# Mutating a helical minibinder against RecG

The target was the bacterial ATP-dependent DNA helicase RecG, possibly a single domain of it.

Target sequence: MDSKEIKQLIQNGEKIDVEFKESKNALTKDVFDTVCSFNNRNGGHILLGVNDKREIVGVSKDKVDKVIKEFTTAINNPQKMYPPLYLLPEVFDIDEKKVIYIKVPEGYQVCRHNGRIWDRSYEGGINITDHSELVYKLYARKQGSYFVIWKRQLYYVRSSAAQNRCDI

Starting binder, 78 residues: DEMVDEFVELFRIYEKYAKNSTTPDAKKLHLLLLAFNIYLDNANATMSRRKKRRYRRKQRRTLKKIRKLARKIQRENQ

The two are predicted to dock like this:
Amino acid sequence: MDSKEIKQLIQNGEKIDVEFKESKNALTKDVFDTVCSFNNRNGGHILLGVNDKREIVGVSKDKVDKVIKEFTTAINNPQKMYPPLYLLPEVFDIDEKKVIYIKVPEGYQVCRHNGRIWDRSYEGGINITDHSELVYKLYARKQGSYFVIWKRQLYYVRSSAAQNRCDI
Amino acid sequence: DEMVDEFVELFRIYEKYAKNSTTPDAKKLHLLLLAFNIYLDNANATMSRRKKRRYRRKQRRTLKKIRKLARKIQRENQ
């Protein structure tokens, strides 16, 4: 990702996989719901320092490090983001303003923020926690990756048990 | 450890006999496997000890239903 690609994302506007957050001095609460929703679908792009009119307002220079630290700390905490996510925000200088870019990958597990399941629609993030049919559809889409995870866990357990028997 | 071994074995039955089937029992087994994963994640995501115990209980009950149905499907396809 380079500055030209960032300008193109801004010019193209918000989409099902692109979200702008003004976030001039601090993260808004909904940024983590957006991370969760992108991770539950096809992934996406978050730009901090951009408003809904596609204007680069910038993250305040003295707040950039604080915003990044707050973001990464929250997504690494399994009590806030389950499963925890390990994402690296990138800082760009565009039109003498700081823009923070976050690429959110598609996840292998269903992602929860504060126990709530967020999914994507054309209107943005939607909280599906209490909509059982939508939750089941999401789990169905990820069922293959859940079974791969379970198979890998069984392999490690059996390998560890065999090694322990040999050491005894 | 017994639950891990059992779940993997029941998952293998699902893959072999039910994954590509459109029968009512196959669809029900699919839904039970999804419910098991939902309860697992709910139990792991909550800070409430009370809710965690409730989800673990639901998880165990779901596993029993998976076992019964998977064995039925296996017998019918052997």
């Amino acid at each position: 990702m380079d500055s030209k690609e960032i300008k193109q994302l801004i010019q193209n506007g918000e989409k099902i996989d692109v979200e702008f957050k003004e976030s001039k001095n601090a993260l808004t609460k909904d940024v983590f719901d957006t991370v969760c929703s992108f991770n539950n679908r096809n992934g996406g792009h978050i730009l901090l320092g951009v408003n809904d009119k596609r204007e680069i307002v910038g993250v305040s220079k003295d707040k950039v490090d604080k915003v990044i630290k707050e973001f990464t700390t929250a997504i690494n905490n399994p009590q806030k983001m389950y499963p925890p996510l390990y994402l690296l925000p990138e800082v760009f200088d565009i039109d003498e303003k700081k823009v923070i870019y976050i690429k959110v990958p598609e996840g292998y597990q269903v992602c929860r923020h504060n126990g709530r399941i967020w999914d994507r629609s054309y209107e943005g993030g939607i909280n599906i926690t209490d909509h059982s049919e939508l939750v089941y559809k999401l789990y169905a889409r990820k069922q293959g990756s859940y079974f791969v995870i379970w198979k890998r866990q069984l392999y490690y357990v059996r390998s560890s048990a065999a090694q322990n028997r040999c050491d005894i | 450890d017994e639950m891990v071994d059992e779940f993997v074995e029941l998952f293998r039955i699902y893959e072999k006999y039910a994954k590509n089937s459109t029968t009512p029992d196959a669809k029900k087994l699919h839904l039970l496997l999804l419910a098991f994963n939902i309860y697992l994640d709910n139990a792991n995501a909550t800070m409430s000890r009370r809710k965690k115990r409730r989800y673990r209980r639901k998880q165990r009950r779901t596993l029993k239903k998976i076992r019964k149905l998977a064995r039925k499907i296996q017998r019918e396809n052997q």

The site was mostly helical. The binder's first helix lay against target F147, W150 and L154, while its second ran past target Y136, Y139 and Y146 toward the loop residues Y82 and R112. All structures and binding outcomes here were computed, and none was measured.

## Step 1: D41->F

D41->F gave a large predicted loss. In the binder's second helix, D41 had formed a salt bridge with target R112 and hydrogen bonds to target Y139 and Y146. Phenylalanine can do neither, which probably explains why the variant had no reliable placement on the target.

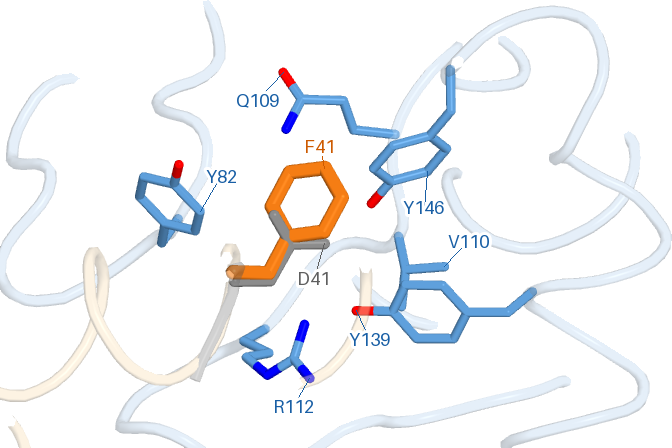
D41->F overlaid on the earlier pose, with the old side chain gray, the new one orange, and target residues including R112, Y139 and Y146 blue. Throughout, dashed lines are the polar contacts of just the one model drawn; the text goes by what most predictions agree on, which may be fewer bonds.

## Step 2: A45->K

A45->K was computed to be strongly unfavorable. The alanine, late in the second helix, had rested against target Y82, and lysine left the binding arrangement uncertain. A long, positive side chain may fit poorly so near target R112.

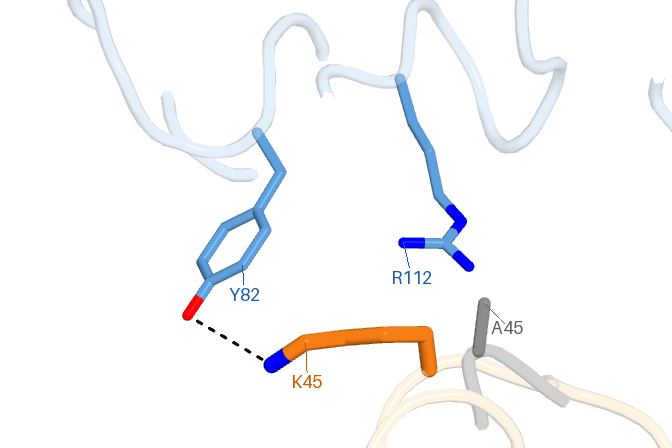
A45->K beside target Y82 and R112.

## Step 3: V4->I

V4->I brought a predicted gain and entered the working design. Valine in the first helix had touched target L154, whereas isoleucine only grazed target W150, and binder F36 lost its contact with that tryptophan. These contacts do not explain the gain.

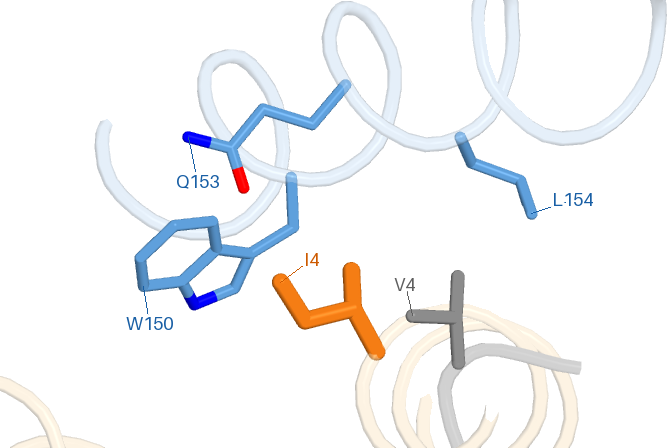
V4->I with target W150, Q153 and L154.

## Step 4: A45->H

The predicted effect of A45->H was strongly negative. Histidine kept the contact with target Y82, reached target R112, N114 and G115, and hydrogen-bonded to the G115 backbone. Binder R12, meanwhile, came away from target F147. Together with the lysine result, this suggests that position 45 suits a small residue, even when a larger one finds more partners.

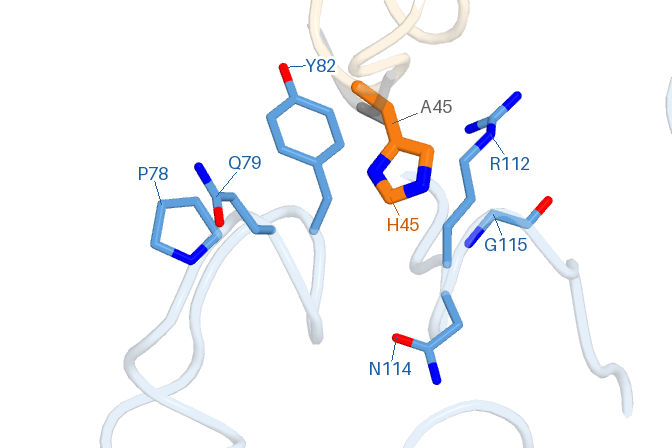
A45->H among target Y82, R112, N114 and G115.

## Step 5: I38->D

I38->D was predicted to weaken binding greatly. Isoleucine in the second helix had nestled against target V135, Y136 and Y139, and no dependable complex emerged with aspartate. The likely cost was stripping water from a charge placed on a largely nonpolar patch.

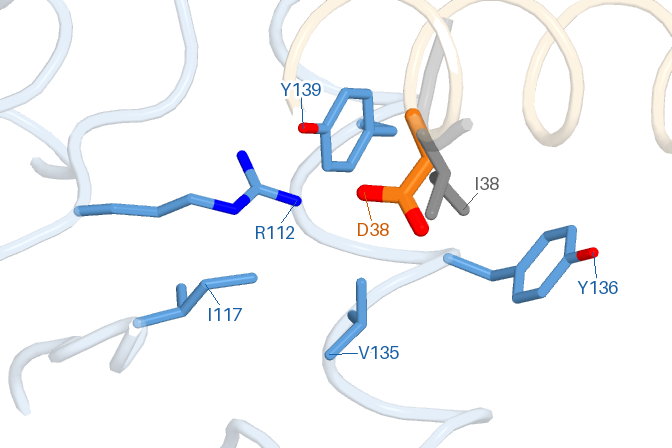
I38->D overlaid on the earlier pose, near target V135, Y136 and Y139.

## Step 6: F11->V/E15->I/D41->I

F11->V/E15->I/D41->I produced a large predicted loss, and the binder could not be placed with confidence. In its first helix, F11 had touched target Q143 and F147, and E15 had also met F147. Losing the polar network of binder D41 could have been enough, but the mutations were not separated.

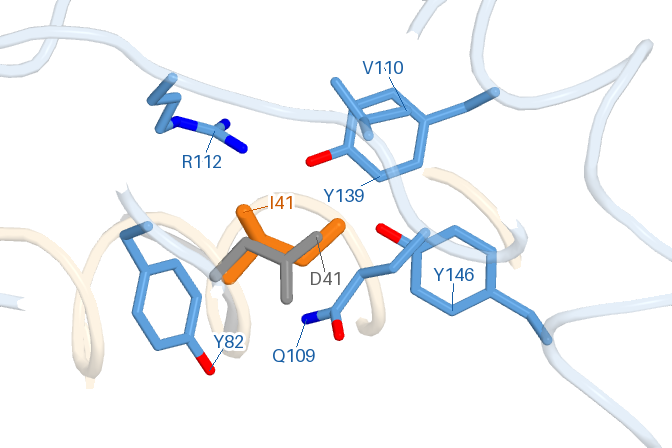
D41->I overlaid on the earlier pose, near target Y82, R112, Y139 and Y146.

## Step 7: L34->Y

L34->Y was computed to be highly unfavorable. Tyrosine kept this second-helix position's contacts with target Y136, Y139 and A140 and added a hydrogen bond to target Q143. However, binder D5, E15 and A35 lost touch with target L154, F147 and Y136, respectively. The bulkier ring may have disturbed the seating of both helices.

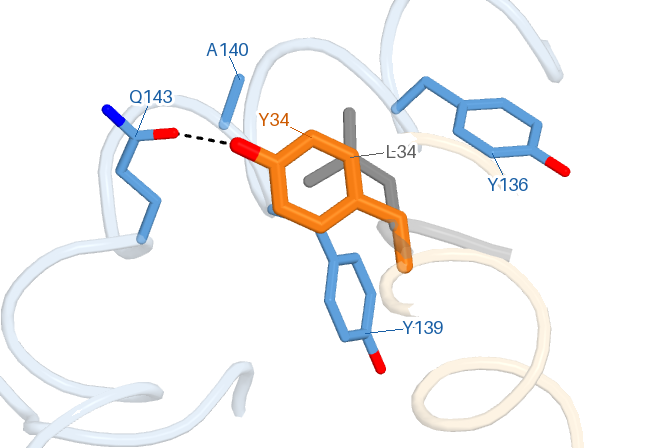
L34->Y with target Y136, Y139, A140 and Q143.

## Step 8: E9->R/N37->I/D41->P

A large predicted loss followed E9->R/N37->I/D41->P, with no trustworthy bound structure. Binder E9 had lacked a steady partner, but binder N37 had hydrogen-bonded to target W150, which isoleucine's side chain cannot do. Proline removed the carboxylate at position 41 and also tends to disrupt helices. Any of these changes may have contributed.

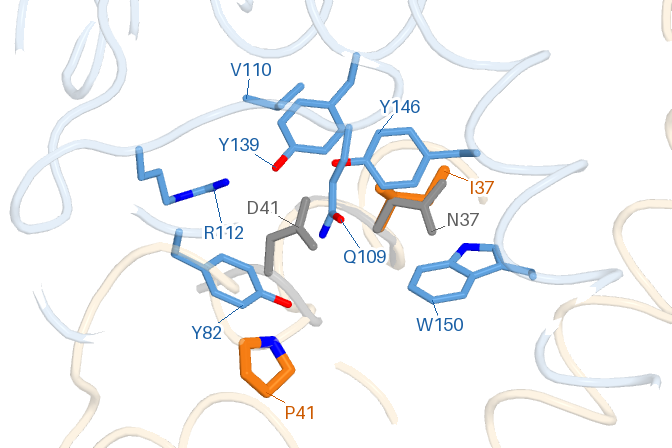
N37->I/D41->P overlaid on the earlier pose, near target R112, Y139, Y146 and W150.

## Step 9: D41->F

D41->F, now in the design carrying I4, again had a strongly negative predicted effect. Here the aspartate had also hydrogen-bonded to target Q109. The complex was once more poorly defined, supporting the inference that a ring cannot replace these polar interactions.

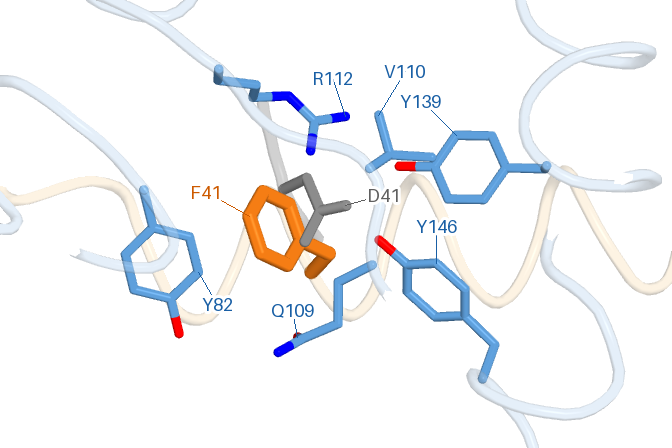
D41->F with target Y82, Q109, R112, Y139 and Y146.

## Step 10: V8->Y/E15->F/I38->F

V8->Y/E15->F/I38->F was predicted to weaken binding sharply. Binder V8 had lain against target W150 and L154, but tyrosine found no steady partner. Binder F15 still met target F147, while binder F38 kept target V135 and Y139 and lost Y136. The whole binder shifted, bringing its F11, L33 and F36 onto target W150, perhaps to accommodate the added bulk.

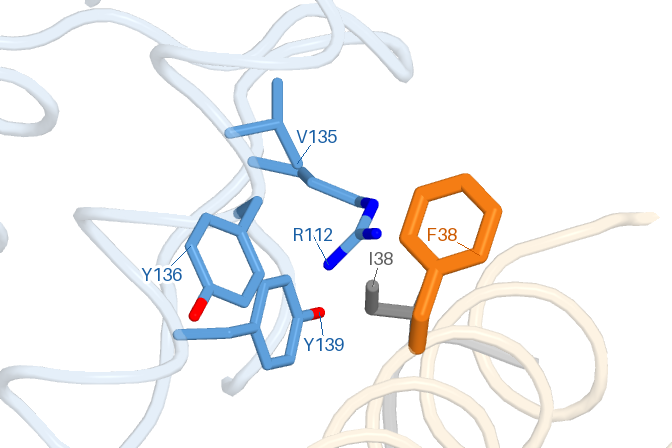
I38->F beside target V135, Y136 and Y139.

## Step 11: V8->L/L33->F/I38->A

V8->L/L33->F/I38->A was computed to be very unfavorable. Leucine extended position 8's reach to target F147 and K151, and the previously unengaged position 33 just brushed target Q143. Alanine at 38 retained only target Y139, and binder R12 and E15 left target F147. Thinner packing at 38 is a plausible cause, though it was not tested alone.

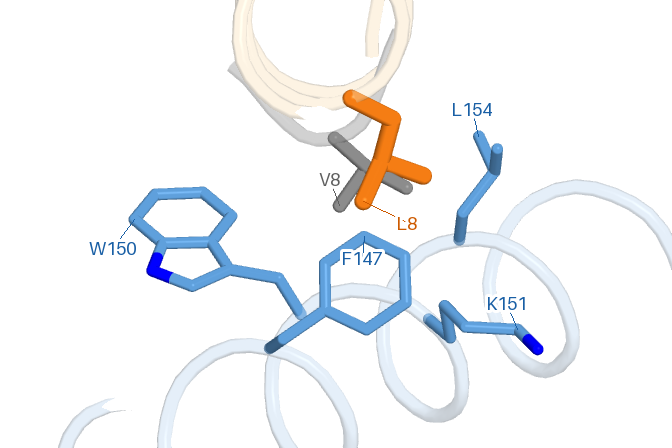
V8->L among target F147, W150, K151 and L154.

## Step 12: F11->Y

F11->Y was predicted to strengthen binding and joined I4 in the working design. Both rings lay against target Q143 and F147. The added hydroxyl may suit a partly polar neighborhood, but the unchanged contacts leave the reason open.

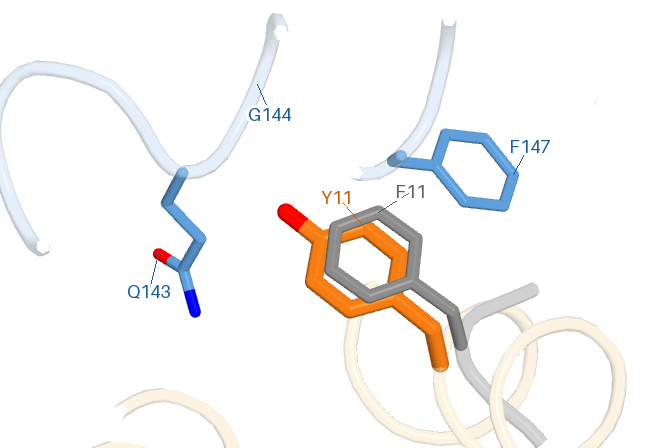
F11->Y beside target Q143, G144 and F147.

## Step 13: D5->E/E15->F/L40->N

D5->E/E15->F/L40->N yielded a predicted gain, and all were carried forward. The longer glutamate at position 5 kept target L154 and reached a salt bridge with target R158. Binder F15 settled against target Q143 and F147, where glutamate had by then only skimmed F147. In the second helix, N40 touched target W150 as leucine had, and binder Y11 and F36 gained contact with that ring. Both charge pairing and aromatic packing may have helped, but no single mutation can be credited.

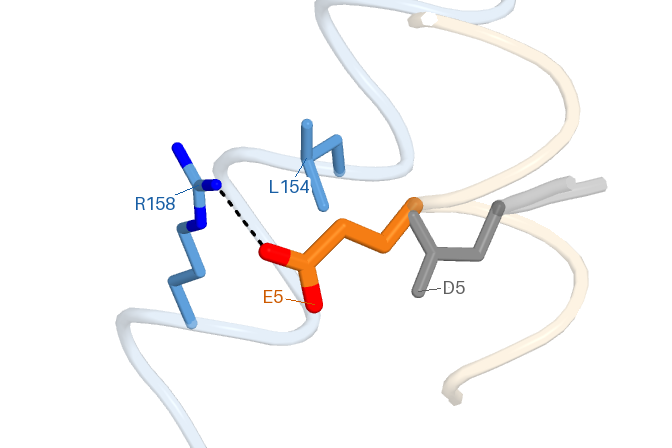
D5->E with target L154 and R158.

## Step 14: H30->R

H30->R left predicted binding about the same and was not kept. Either residue hydrogen-bonded from the second helix to target Q143, suggesting that both could fill this role. That glutamine gained contact with binder L34 and lost it with binder F15.

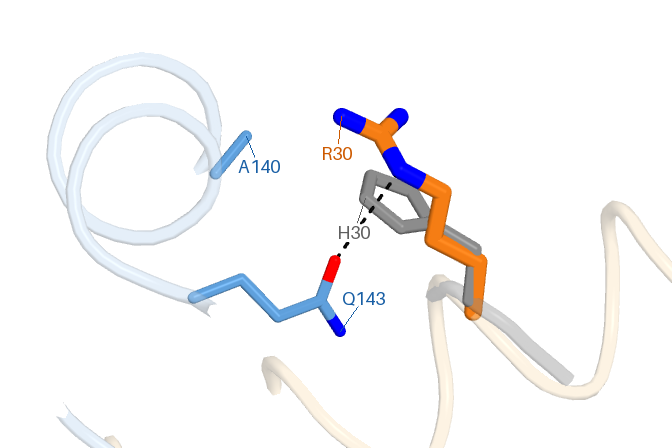
H30->R near target A140 and Q143.

## Step 15: Y11->F/L34->Y/N37->I

The predicted effect of Y11->F/L34->Y/N37->I was heavily negative. Binder position 11 lost target Q143, while binder Y34 hydrogen-bonded to it but left target Y139. Isoleucine at 37 touched target W150 without asparagine's hydrogen bond, and binder I4 and E5 slipped off target L154. Binder F11 and Y34 had each fared worse in single comparisons, so the share due to I37 is unknown.

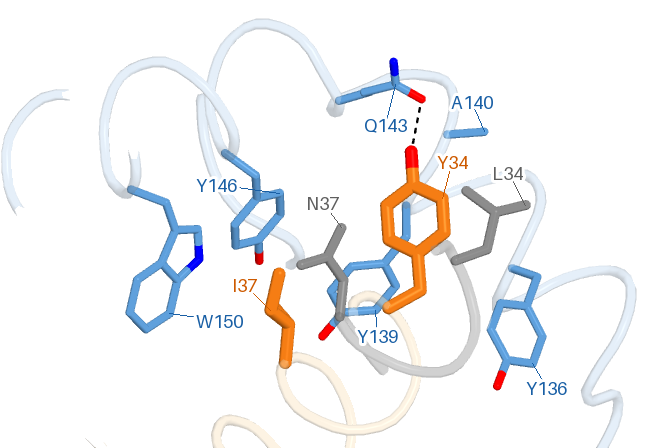
L34->Y/N37->I with target Y136, Y139, Q143, Y146 and W150.

## Step 16: V8->S

V8->S was computed to be roughly neutral, so valine stayed. Valine had contacted target W150, K151 and L154, whereas serine kept L154 and hydrogen-bonded to the W150 backbone. Binder I4 reached target V157, but binder E5 lost its salt bridge with target R158. These changes may have offset one another.

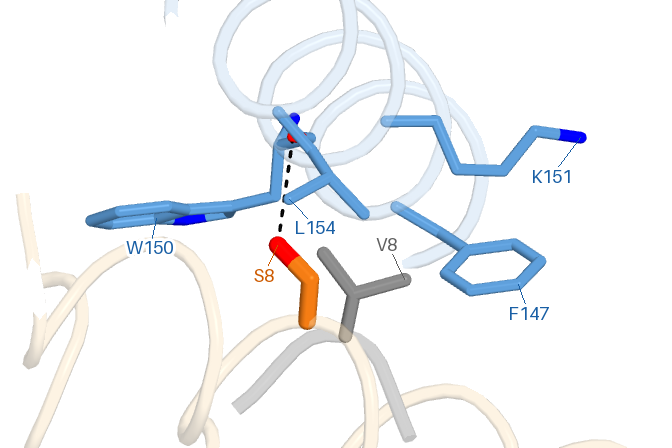
V8->S among target F147, W150, K151 and L154.

## The final design and what the site favors

The best design came from step 13. It carried V4->I/D5->E/F11->Y/E15->F/L40->N and showed a large predicted gain over the start, with a confidently modeled interface.

Final sequence: DEMIEEFVELYRIYFKYAKNSTTPDAKKLHLLLLAFNIYNDNANATMSRRKKRRYRRKQRRTLKKIRKLARKIQRENQ

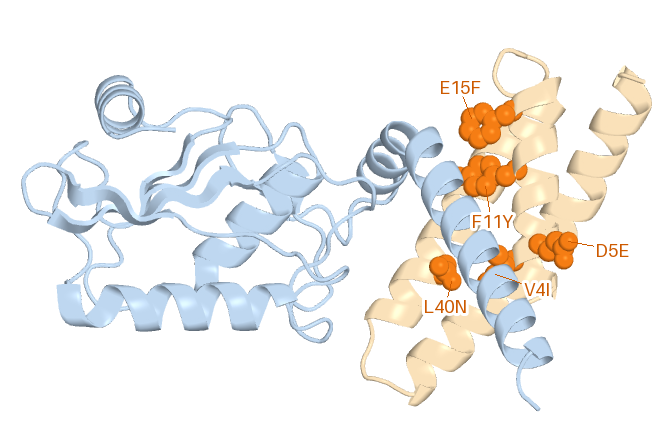
The whole final complex, with the target pale blue, the binder pale orange, and side chains that differ from the start as orange spheres.

On the binder's second helix, the predictions favor aspartate at 41, pairing with target R112 and hydrogen-bonding to target Q109, Y139 and Y146. They also favor medium-sized aliphatic residues, L34 and I38, over target Y136 and Y139, and a small alanine at 45 against target Y82. Binder N37 supplied a hydrogen bond to target W150, although its value was never isolated.

On the first helix, they favor isoleucine at 4 and tyrosine at 11. Glutamate at 5 near target R158 and phenylalanine at 15 on target F147 were favorable as a set with asparagine at 40. Binder position 8 tolerated serine, and position 30 tolerated arginine.

The predictions argue against a nonpolar residue at 41, a negative charge at 38, tyrosine at 34 and large side chains at 45. Resizing residue 38 also looked risky, though only in combinations. New local contacts were a poor guide by themselves, since they sometimes came with lost packing elsewhere.